# Side-chain replacements in a minibinder against a Streptosporangiales acetyltransferase

Target, an acetyltransferase from Streptosporangiales (possibly a single domain): MSPSPDVVVGAGDLAARYHAEIRHLYDEVFLRPPFLFQDGAAEAHEAELLRLRADATFTVAVGSAGARIAGFAYGHRLPVDHRWWGRFPTPLDEELTREWEGRTFAVVDLAVRPGLRRRGWATRLLGALLASRDEERAVLSVQPDATAAHALYLRTGWRLVGRKGPIPGTVPPYWDIYLRELPPPRR

Starting 64-residue minibinder: MDENKIEVHEIVDSASNPDRIIIKLERDGYDAILVAPKDWRDLTDDEIYEKSIDKGYHFFLRFS

The two are predicted to dock like this:
Amino acid sequence: MSPSPDVVVGAGDLAARYHAEIRHLYDEVFLRPPFLFQDGAAEAHEAELLRLRADATFTVAVGSAGARIAGFAYGHRLPVDHRWWGRFPTPLDEELTREWEGRTFAVVDLAVRPGLRRRGWATRLLGALLASRDEERAVLSVQPDATAAHALYLRTGWRLVGRKGPIPGTVPPYWDIYLRELPPPRR
Amino acid sequence: MDENKIEVHEIVDSASNPDRIIIKLERDGYDAILVAPKDWRDLTDDEIYEKSIDKGYHFFLRFS
């Protein structure tokens, strides 16, 4: 087994340090098939990353392989009044969708350099990110055609809870929603 | 459901493209982003929606 490359976990200042590499890798991974994208997607991602890294609950994991990052994963605590659970065609149980402070961590983006896929990076990045958190559960969304991402989530303990959409005029109009229970924090 | 209605919550300048703004909005219960020319800043919510449809702009769904 090869040695694990470095994975570091931090807050918004770590993401600021890696901002250009995160931006570049995001575009390399998500602004191409199988992902649906439109003009403005790079600007939208940058605006959201800047907002998220100013959030006191923001956390990022960065993996390095040589002089370049191998990947990243980041998220934040889901705000209680967030509309995360809206627009499911079949209503979800209230016990699933009810939010309170500290219940849910939302994983916003996870990306691995295309040449370094299938080497455990996504699993290690996601694991490092979630191990730093004390929420009861995590959620994420994924585009329907991102088959490799779906397979990763299913084999790493996430369950599909439903498909959000359609949301007319959006890119993409549908998102598949996954949830994973997190272990209780250590005493 | 009024899919022809938006509520703008915040407008910020694009960090990487000085000719564009980021319009953070709600549409039909969803948070979304519209990336638009900076001269849209003074438009009303209805004007932004109508112009986005007319000019073929797309909304980017925000996931927290």
């Amino acid at each position: 087994m090869s040695p694990s490359p470095d994975v570091v976990v931090g807050a918004g200042d770590l993401a600021a340090r890696y901002h250009a590499e995160i931006r570049h890798l995001y575009d390399e991974v998500f602004l191409r098939p199988p992902f649906l994208f439109q003009d403005g997607a790079a600007e939208a991602h940058e605006a959201e990353l800047l907002r998220l890294r100013a959030d006191a609950t923001f956390t990022v994991a960065v993996g390095s392989a040589g002089a370049r990052i191998a990947g990243f994963a980041y998220g934040h605590r889901l705000p209680v009044d967030h509309r995360w659970w809206g627009r499911f065609p079949t209503p979800l149980d209230e016990e699933l969708t009810r939010e309170w402070e500290g219940r849910t961590f939302a994983v916003v983006d996870l990306a691995v350099r295309p040449g370094l896929r299938r080497r455990g990076w996504a699993t290690r990045l996601l694991g490092a990110l979630l191990a730093s958190r004390d929420e009861e559960r995590a959620v994420l969304s994924v585009q329907p055609d991102a088959t490799a991402a779906h397979a990763l989530y299913l084999r790493t303990g996430w369950r599909l809870v439903g498909r959000k959409g359609p949301i007319p005029g959006t890119v993409p109009p549908y998102w598949d929603i996954y949830l994973r229970e997190l272990p209780p924090p250590r005493r | 459901m009024d899919e022809n209605k938006i509520e703008v919550h915040e407008i910020v300048d694009s960090a990487s493209n000085p000719d564009r703004i980021i319009i953070k909005l709600e549409r039909d219960g969803y948070d979304a982003i519209l990336v638009a020319p900076k001269d849209w800043r003074d438009l009303t919510d209805d004007e932004i929606y109508e112009k986005s449809i007319d000019k073929g702009y797309h909304f980017f769904l925000r996931f927290s």

All structures and binding outcomes here come from computed predictions, not measurements.

## 1. R20Y/D31Q/L61R

With R20Y/D31Q/L61R, the binder likely ranks far below the starting design, and no reliable complex is modelled. Binder Arg20 originally forms salt bridges with target Asp39 and Glu43, and Leu61 rests against target Ile167; Asp31 has no stable partner. Losing the charge pairs or putting a charge beside Ile167 could each be costly.

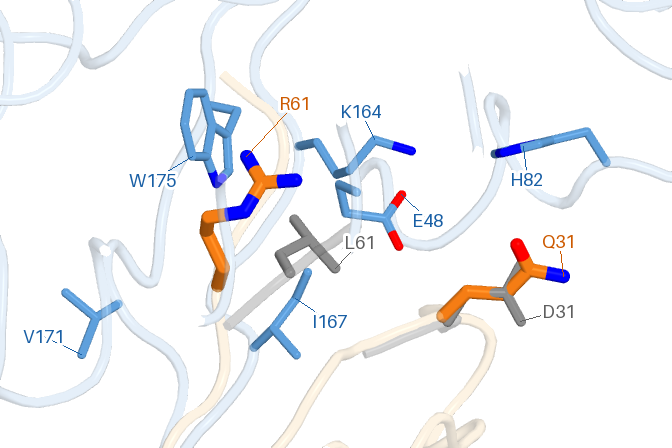
L61R and D31Q overlaid on the earlier pose near target Glu48, Ile167 and Trp175, with old side chains gray, new ones orange and target residues blue. These views use one predicted model apiece and draw its polar contacts as dashes; the description keeps to bonds found in a majority of the models.

## 2. D13P/D42G

D13P/D42G leaves predicted affinity about level. Neither position consistently touches the target before or after replacement, which may explain the tolerance. The hydrogen bond from binder Ser16 to target Glu46 and the packing of binder Tyr30 on target Ile167 both disappear without evident cost.

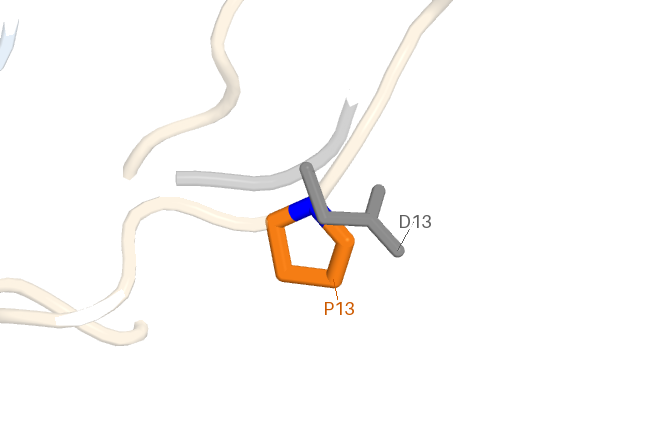
D13P, with no target residue close enough to draw.

## 3. G29A

For G29A, the computed effect on complex formation is negligible. Binder Gly29 grazes target Arg83, and alanine grazes both Arg83 and Arg87. The loop appears to accommodate a methyl group without gaining a useful contact.

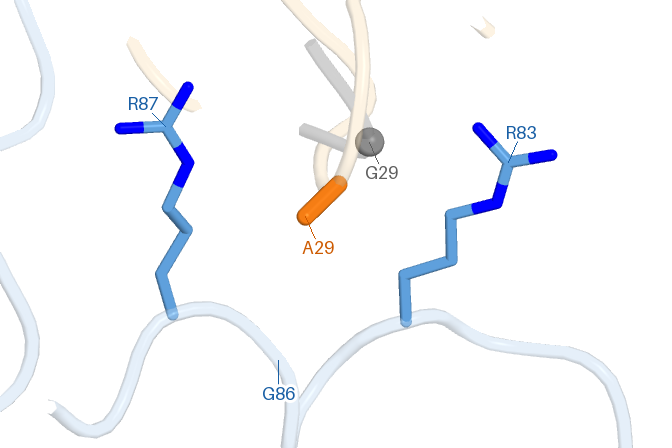
G29A beside target Arg83, Gly86 and Arg87.

## 4. E3A/N17D

Once E3A/N17D is in the sequence, affinity is expected to be lower. Binder Asn17 hydrogen-bonds to target Glu43, whereas aspartate only brushes it, plausibly because it lacks a donor and shares the negative charge. Position 3 is marginal to the interface in both forms, although its contribution is not isolated.

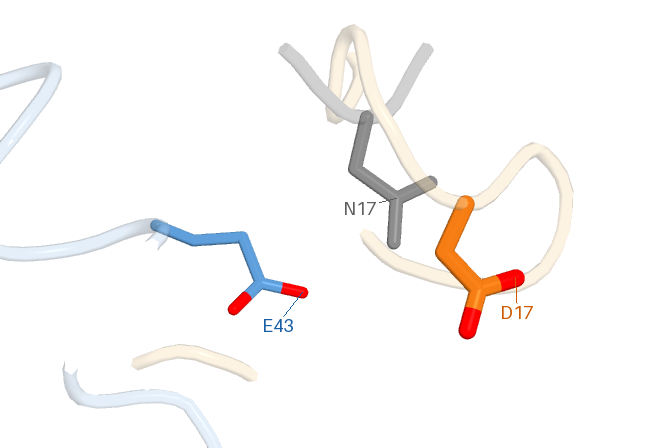
N17D beside target Glu43.

## 5. I22M/E26D

With I22M/E26D, the binder likely falls below the best design so far, still the starting sequence. Binder Met22 keeps the packing that isoleucine makes on target Glu43 and Ala47. Binder Asp26, however, loses glutamate's salt bridge and packing with target Arg83. The shorter side chain may not reach, though methionine's flexibility could also contribute.

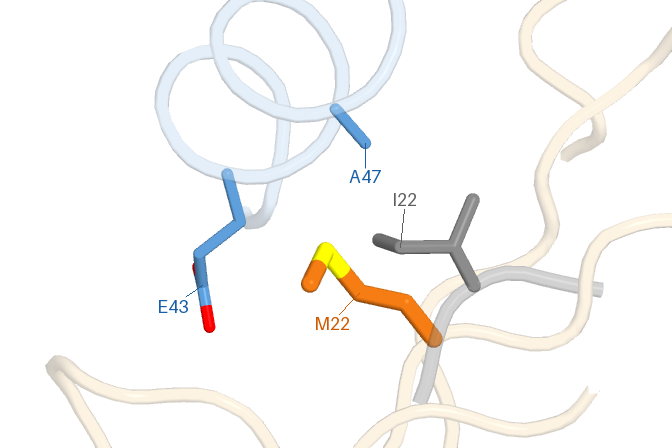
I22M against target Glu43 and Ala47.

## 6. S16P/F60T

S16P/F60T sends predicted affinity down. Binder Phe60 covers target Gln38, Gly40, Ala41 and Ala44; threonine instead hydrogen-bonds to Gln38 and the backbone of target Val171. Binder Pro16 exchanges serine's bond to target Glu46 for packing on Glu43. Since that bond vanishes harmlessly in designs 2 and 3, the lost aromatic packing is the likelier cause.

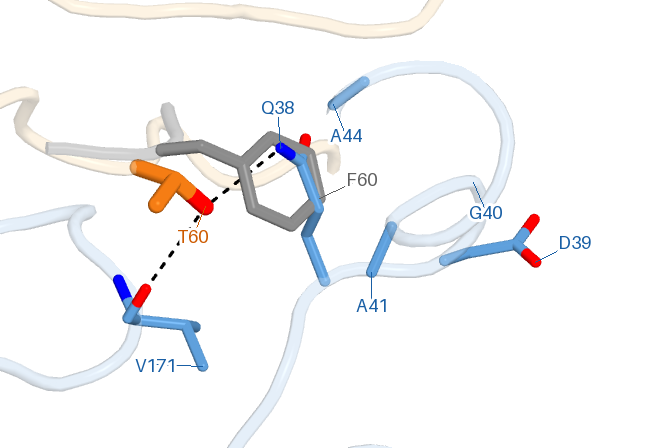
F60T among target Gln38, Gly40, Ala41, Ala44 and Val171.

## 7. A15I/F59Y

For A15I/F59Y, the modelled complex forms about as favorably as before. Binder Ala15 packs on target Glu46, while isoleucine only skims Glu46 and Leu50. Binder Tyr59 loses phenylalanine's packing on target Gly169 but keeps the backbone-to-backbone hydrogen bond, which needs no particular ring.

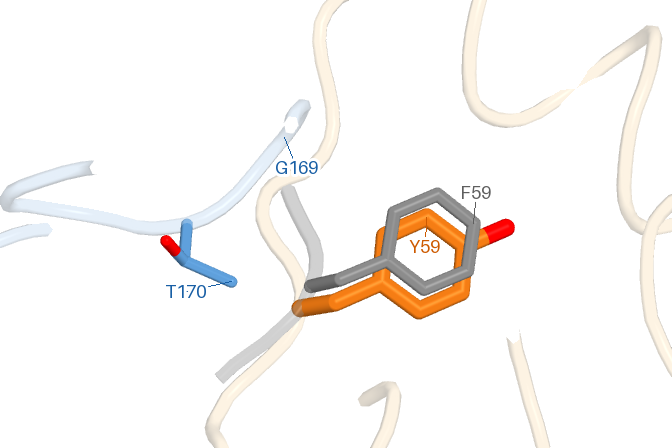
F59Y near target Gly169 and Thr170.

## 8. N17E/Y30H

Once N17E/Y30H is introduced, affinity is predicted to drop. Binder Glu17, like aspartate earlier, loses the hydrogen bond to target Glu43. Binder Tyr30 bonds to the backbone of target Gly86 and packs on Arg87 and Ile167, whereas histidine lies against His82 and Arg83. The pose shifts and the salt bridge from binder Glu26 to target Arg83 breaks, so the cost may be spread widely.

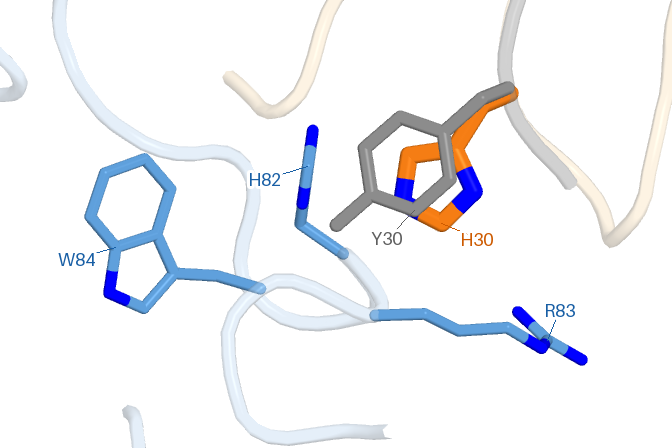
Y30H near target His82, Arg83 and Trp84, with the old binder overlaid on the new pose.

## 9. Y30F/V35R/H58L

With Y30F/V35R/H58L, the binder likely ranks far beneath the best design so far, and its placement becomes uncertain. Binder Val35 normally sits against target Gly40, Glu43 and Ala44, a close fit that may not admit arginine. Phe30 also lacks tyrosine's hydroxyl, and Leu58 replaces a ring that contacts target Gln38 and Val171, so no single cause is established.

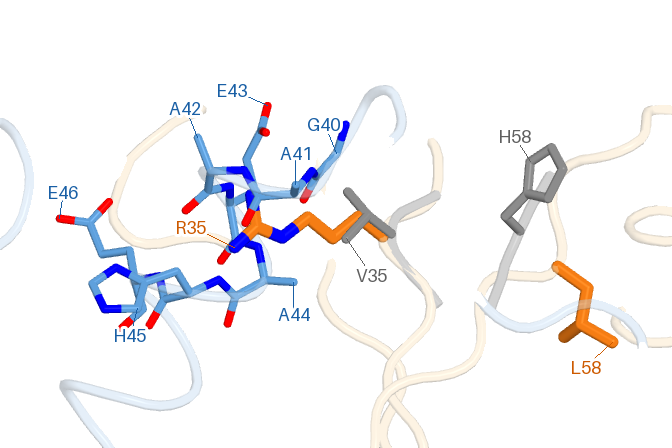
V35R and H58L overlaid on the earlier pose, beside target Gly40 through Glu46.

## 10. K24P/H58W

K24P/H58W moves predicted affinity up, and both replacements are carried forward. Proline removes the glancing contact of binder Lys24 with target Arg51, perhaps easing repulsion between positive charges. Binder Trp58 only brushes target Gln38 and Gly169, where histidine packs on Gln38 and Val171. The backbone of binder Ser64 gains a hydrogen bond to target Arg51, but the contacts do not clearly explain the improvement.

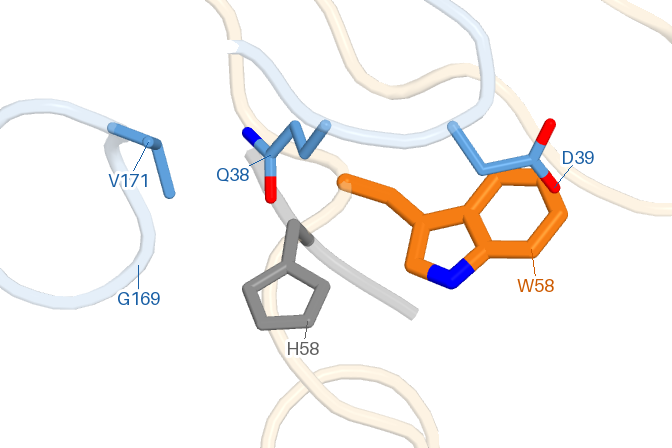
H58W near target Gln38, Gly169 and Val171.

## 11. R27Y

For R27Y, the computed effect on complex formation is a gain, and the replacement is kept. In the preceding best model, binder Arg27 makes only slight contact with target Pro168. Tyrosine bonds to the Pro168 backbone and packs on Ile167 and Thr170, while binder Phe59 gains a backbone bond with target Val171. The ring probably helps by engaging this largely nonpolar loop more fully.

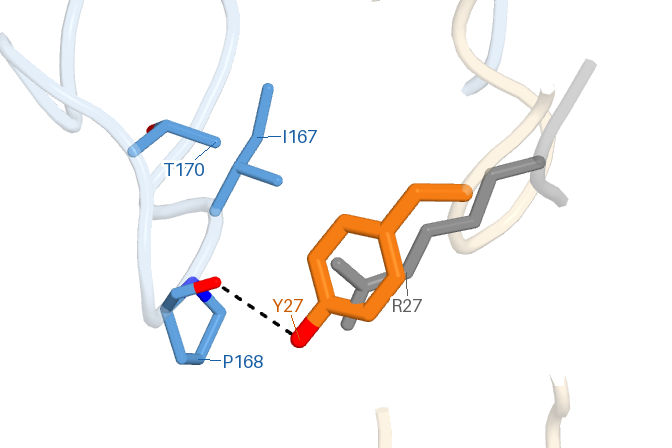
R27Y against target Ile167, Pro168 and Thr170.

## 12. A15G/I33R/F60I

Once A15G/I33R/F60I is in place, affinity is expected to be much lower, and no dependable pose emerges. All three original residues pack on the target: Ala15 on Glu46, Ile33 on Ala44 and Glu48, and Phe60 on the patch around Gly40. Trimming two and putting a long, charged side chain at the third plausibly disrupts that fit.

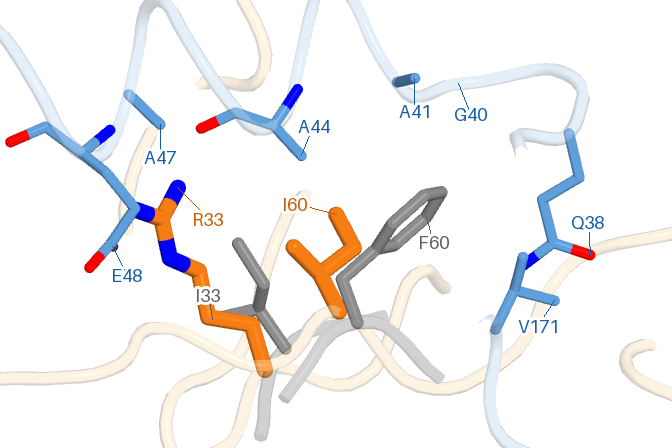
F60I and I33R overlaid on the earlier pose near target Gly40, Ala41, Ala44 and Glu48.

## 13. E26Q/Y27R/A32L

With E26Q/Y27R/A32L, the binder likely ranks above the best design so far, and all three are retained. Binder Gln26 gives up the salt bridge to target Arg83, keeping only light contact. The restored Arg27 bonds to the backbone of target Pro168 but lacks tyrosine's packing. Binder Leu32 reaches target Thr170, which alanine does not. This nonpolar contact may offset the losses, but it is not tested alone.

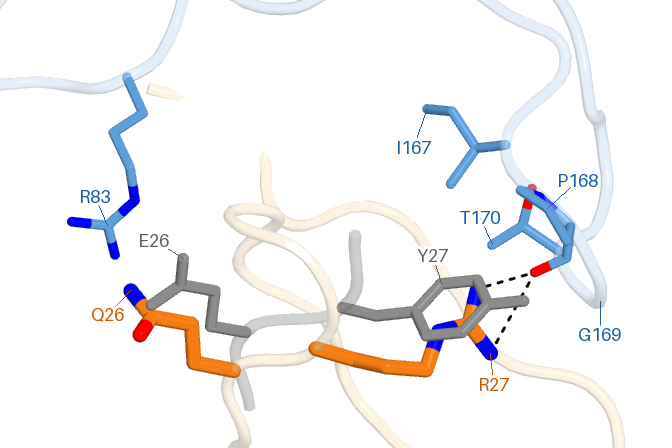
Y27R and E26Q near target Arg83, Ile167, Pro168 and Thr170.

## 14. W58K/F63A

W58K/F63A raises predicted affinity, and the pair is carried forward. Binder Trp58, by now packed on target Gln38, Gly169, Thr170 and Val171, yields to a lysine touching just Gly169 and Val171. Binder Ala63 gives up phenylalanine's packing on target Val108 and Trp175, and its backbone bonds to Trp84 instead of Arg51. Binder Phe59 and Phe60 gain contacts with target Gln38, and Asp28 regains a salt bridge with target Arg87. Reduced bulk may let the binder's tail settle better.

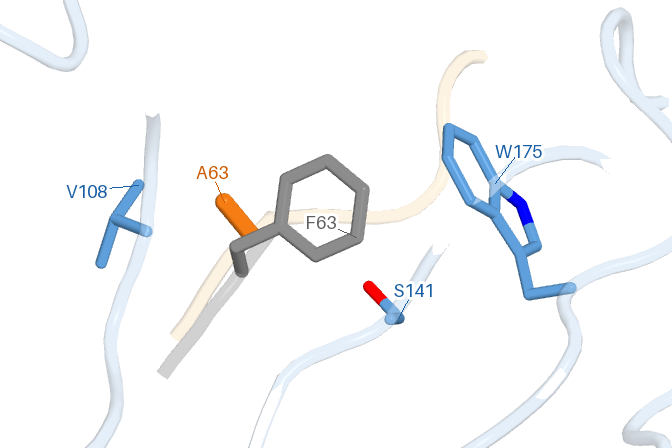
F63A near target Val108, Ser141 and Trp175.

## 15. R20W/G29P

For R20W/G29P, the predicted consequence for complex formation is a loss. Binder Trp20 has no stable contact, forfeiting arginine's salt bridges to target Asp39 and Glu43. Binder Pro29 packs on target Gly86 and Arg87, unlike glycine, but neighboring Asp28 loses its salt bridge to Arg87. The missing charge pairs probably outweigh the added packing.

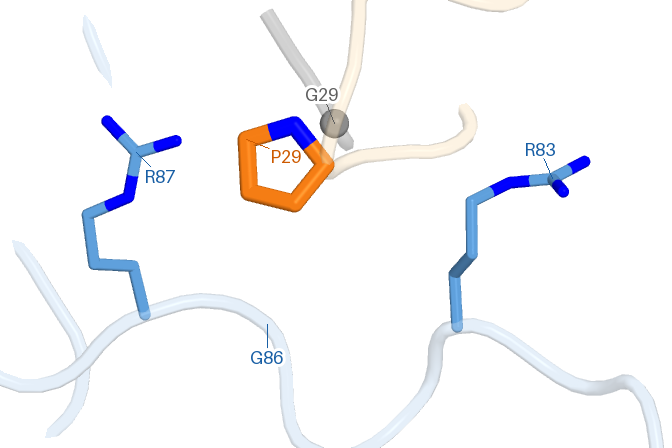
G29P beside target Arg83, Gly86 and Arg87.

## 16. R27Y/K58Y/F60L

Once R27Y/K58Y/F60L is in the sequence, affinity is expected to fall. Binder Tyr27 packs on target Pro168 without arginine's hydrogen bond or the wider contacts of design 11. Binder Tyr58 trades target Gly169 for Gln38, and Leu60 loses phenylalanine's contact with target Gly40. The backbone bond between binder Phe59 and target Val171 also disappears, suggesting a poorer fit of the tail.

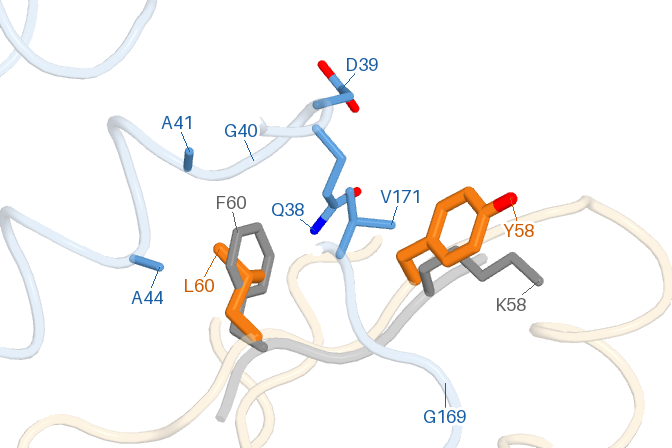
F60L and K58Y near target Gln38, Gly40, Ala44, Gly169 and Val171.

## What the predictions favor

The best overall is design 14, which carries K24P/E26Q/A32L/H58K/F63A relative to the start. It has a confidently modelled interface and is predicted to bind far better than the starting design.

Final sequence: MDENKIEVHEIVDSASNPDRIIIPLQRDGYDLILVAPKDWRDLTDDEIYEKSIDKGYKFFLRAS

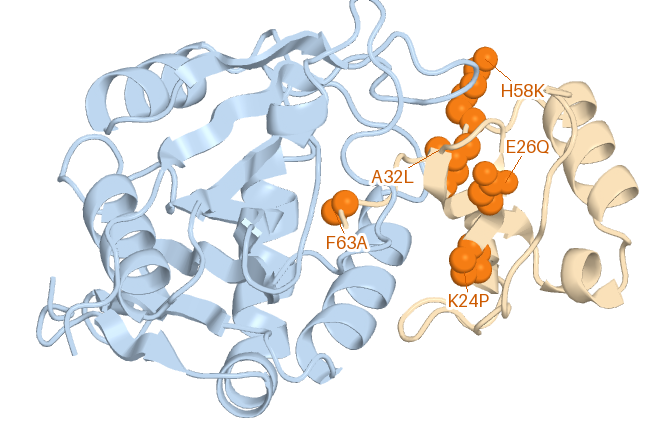
The final complex, with the target pale blue, the binder pale orange and side chains differing from the start as orange spheres.

Because most replacements are tested in groups, preferences at single positions are inferences. At the target's acidic Asp39 and Glu43, the predictions favor arginine at binder position 20 and a neutral hydrogen-bond donor at 17. Along the target surface from Gly40 to Glu48, they favor compact nonpolar residues at binder positions 22, 33 and 35, with phenylalanine at 60.

The target loop from Ile167 to Val171 suits packing from binder Tyr30 and Leu61, backbone bonds from position 59, and a hydrogen bond from 27, where the choice between arginine and tyrosine appears to depend on context. Binder Asp28 and Arg62 supply salt bridges to target Arg87 and Glu48. Large rings are unnecessary at 58 and 63, where lysine and alanine together fare better.

The less favored designs put acids at binder position 17, aromatics at 20, aspartate at 26, histidine at 30 or smaller residues at 60. Those with arginine at the nonpolar positions 33, 35 or 61 show the largest predicted losses.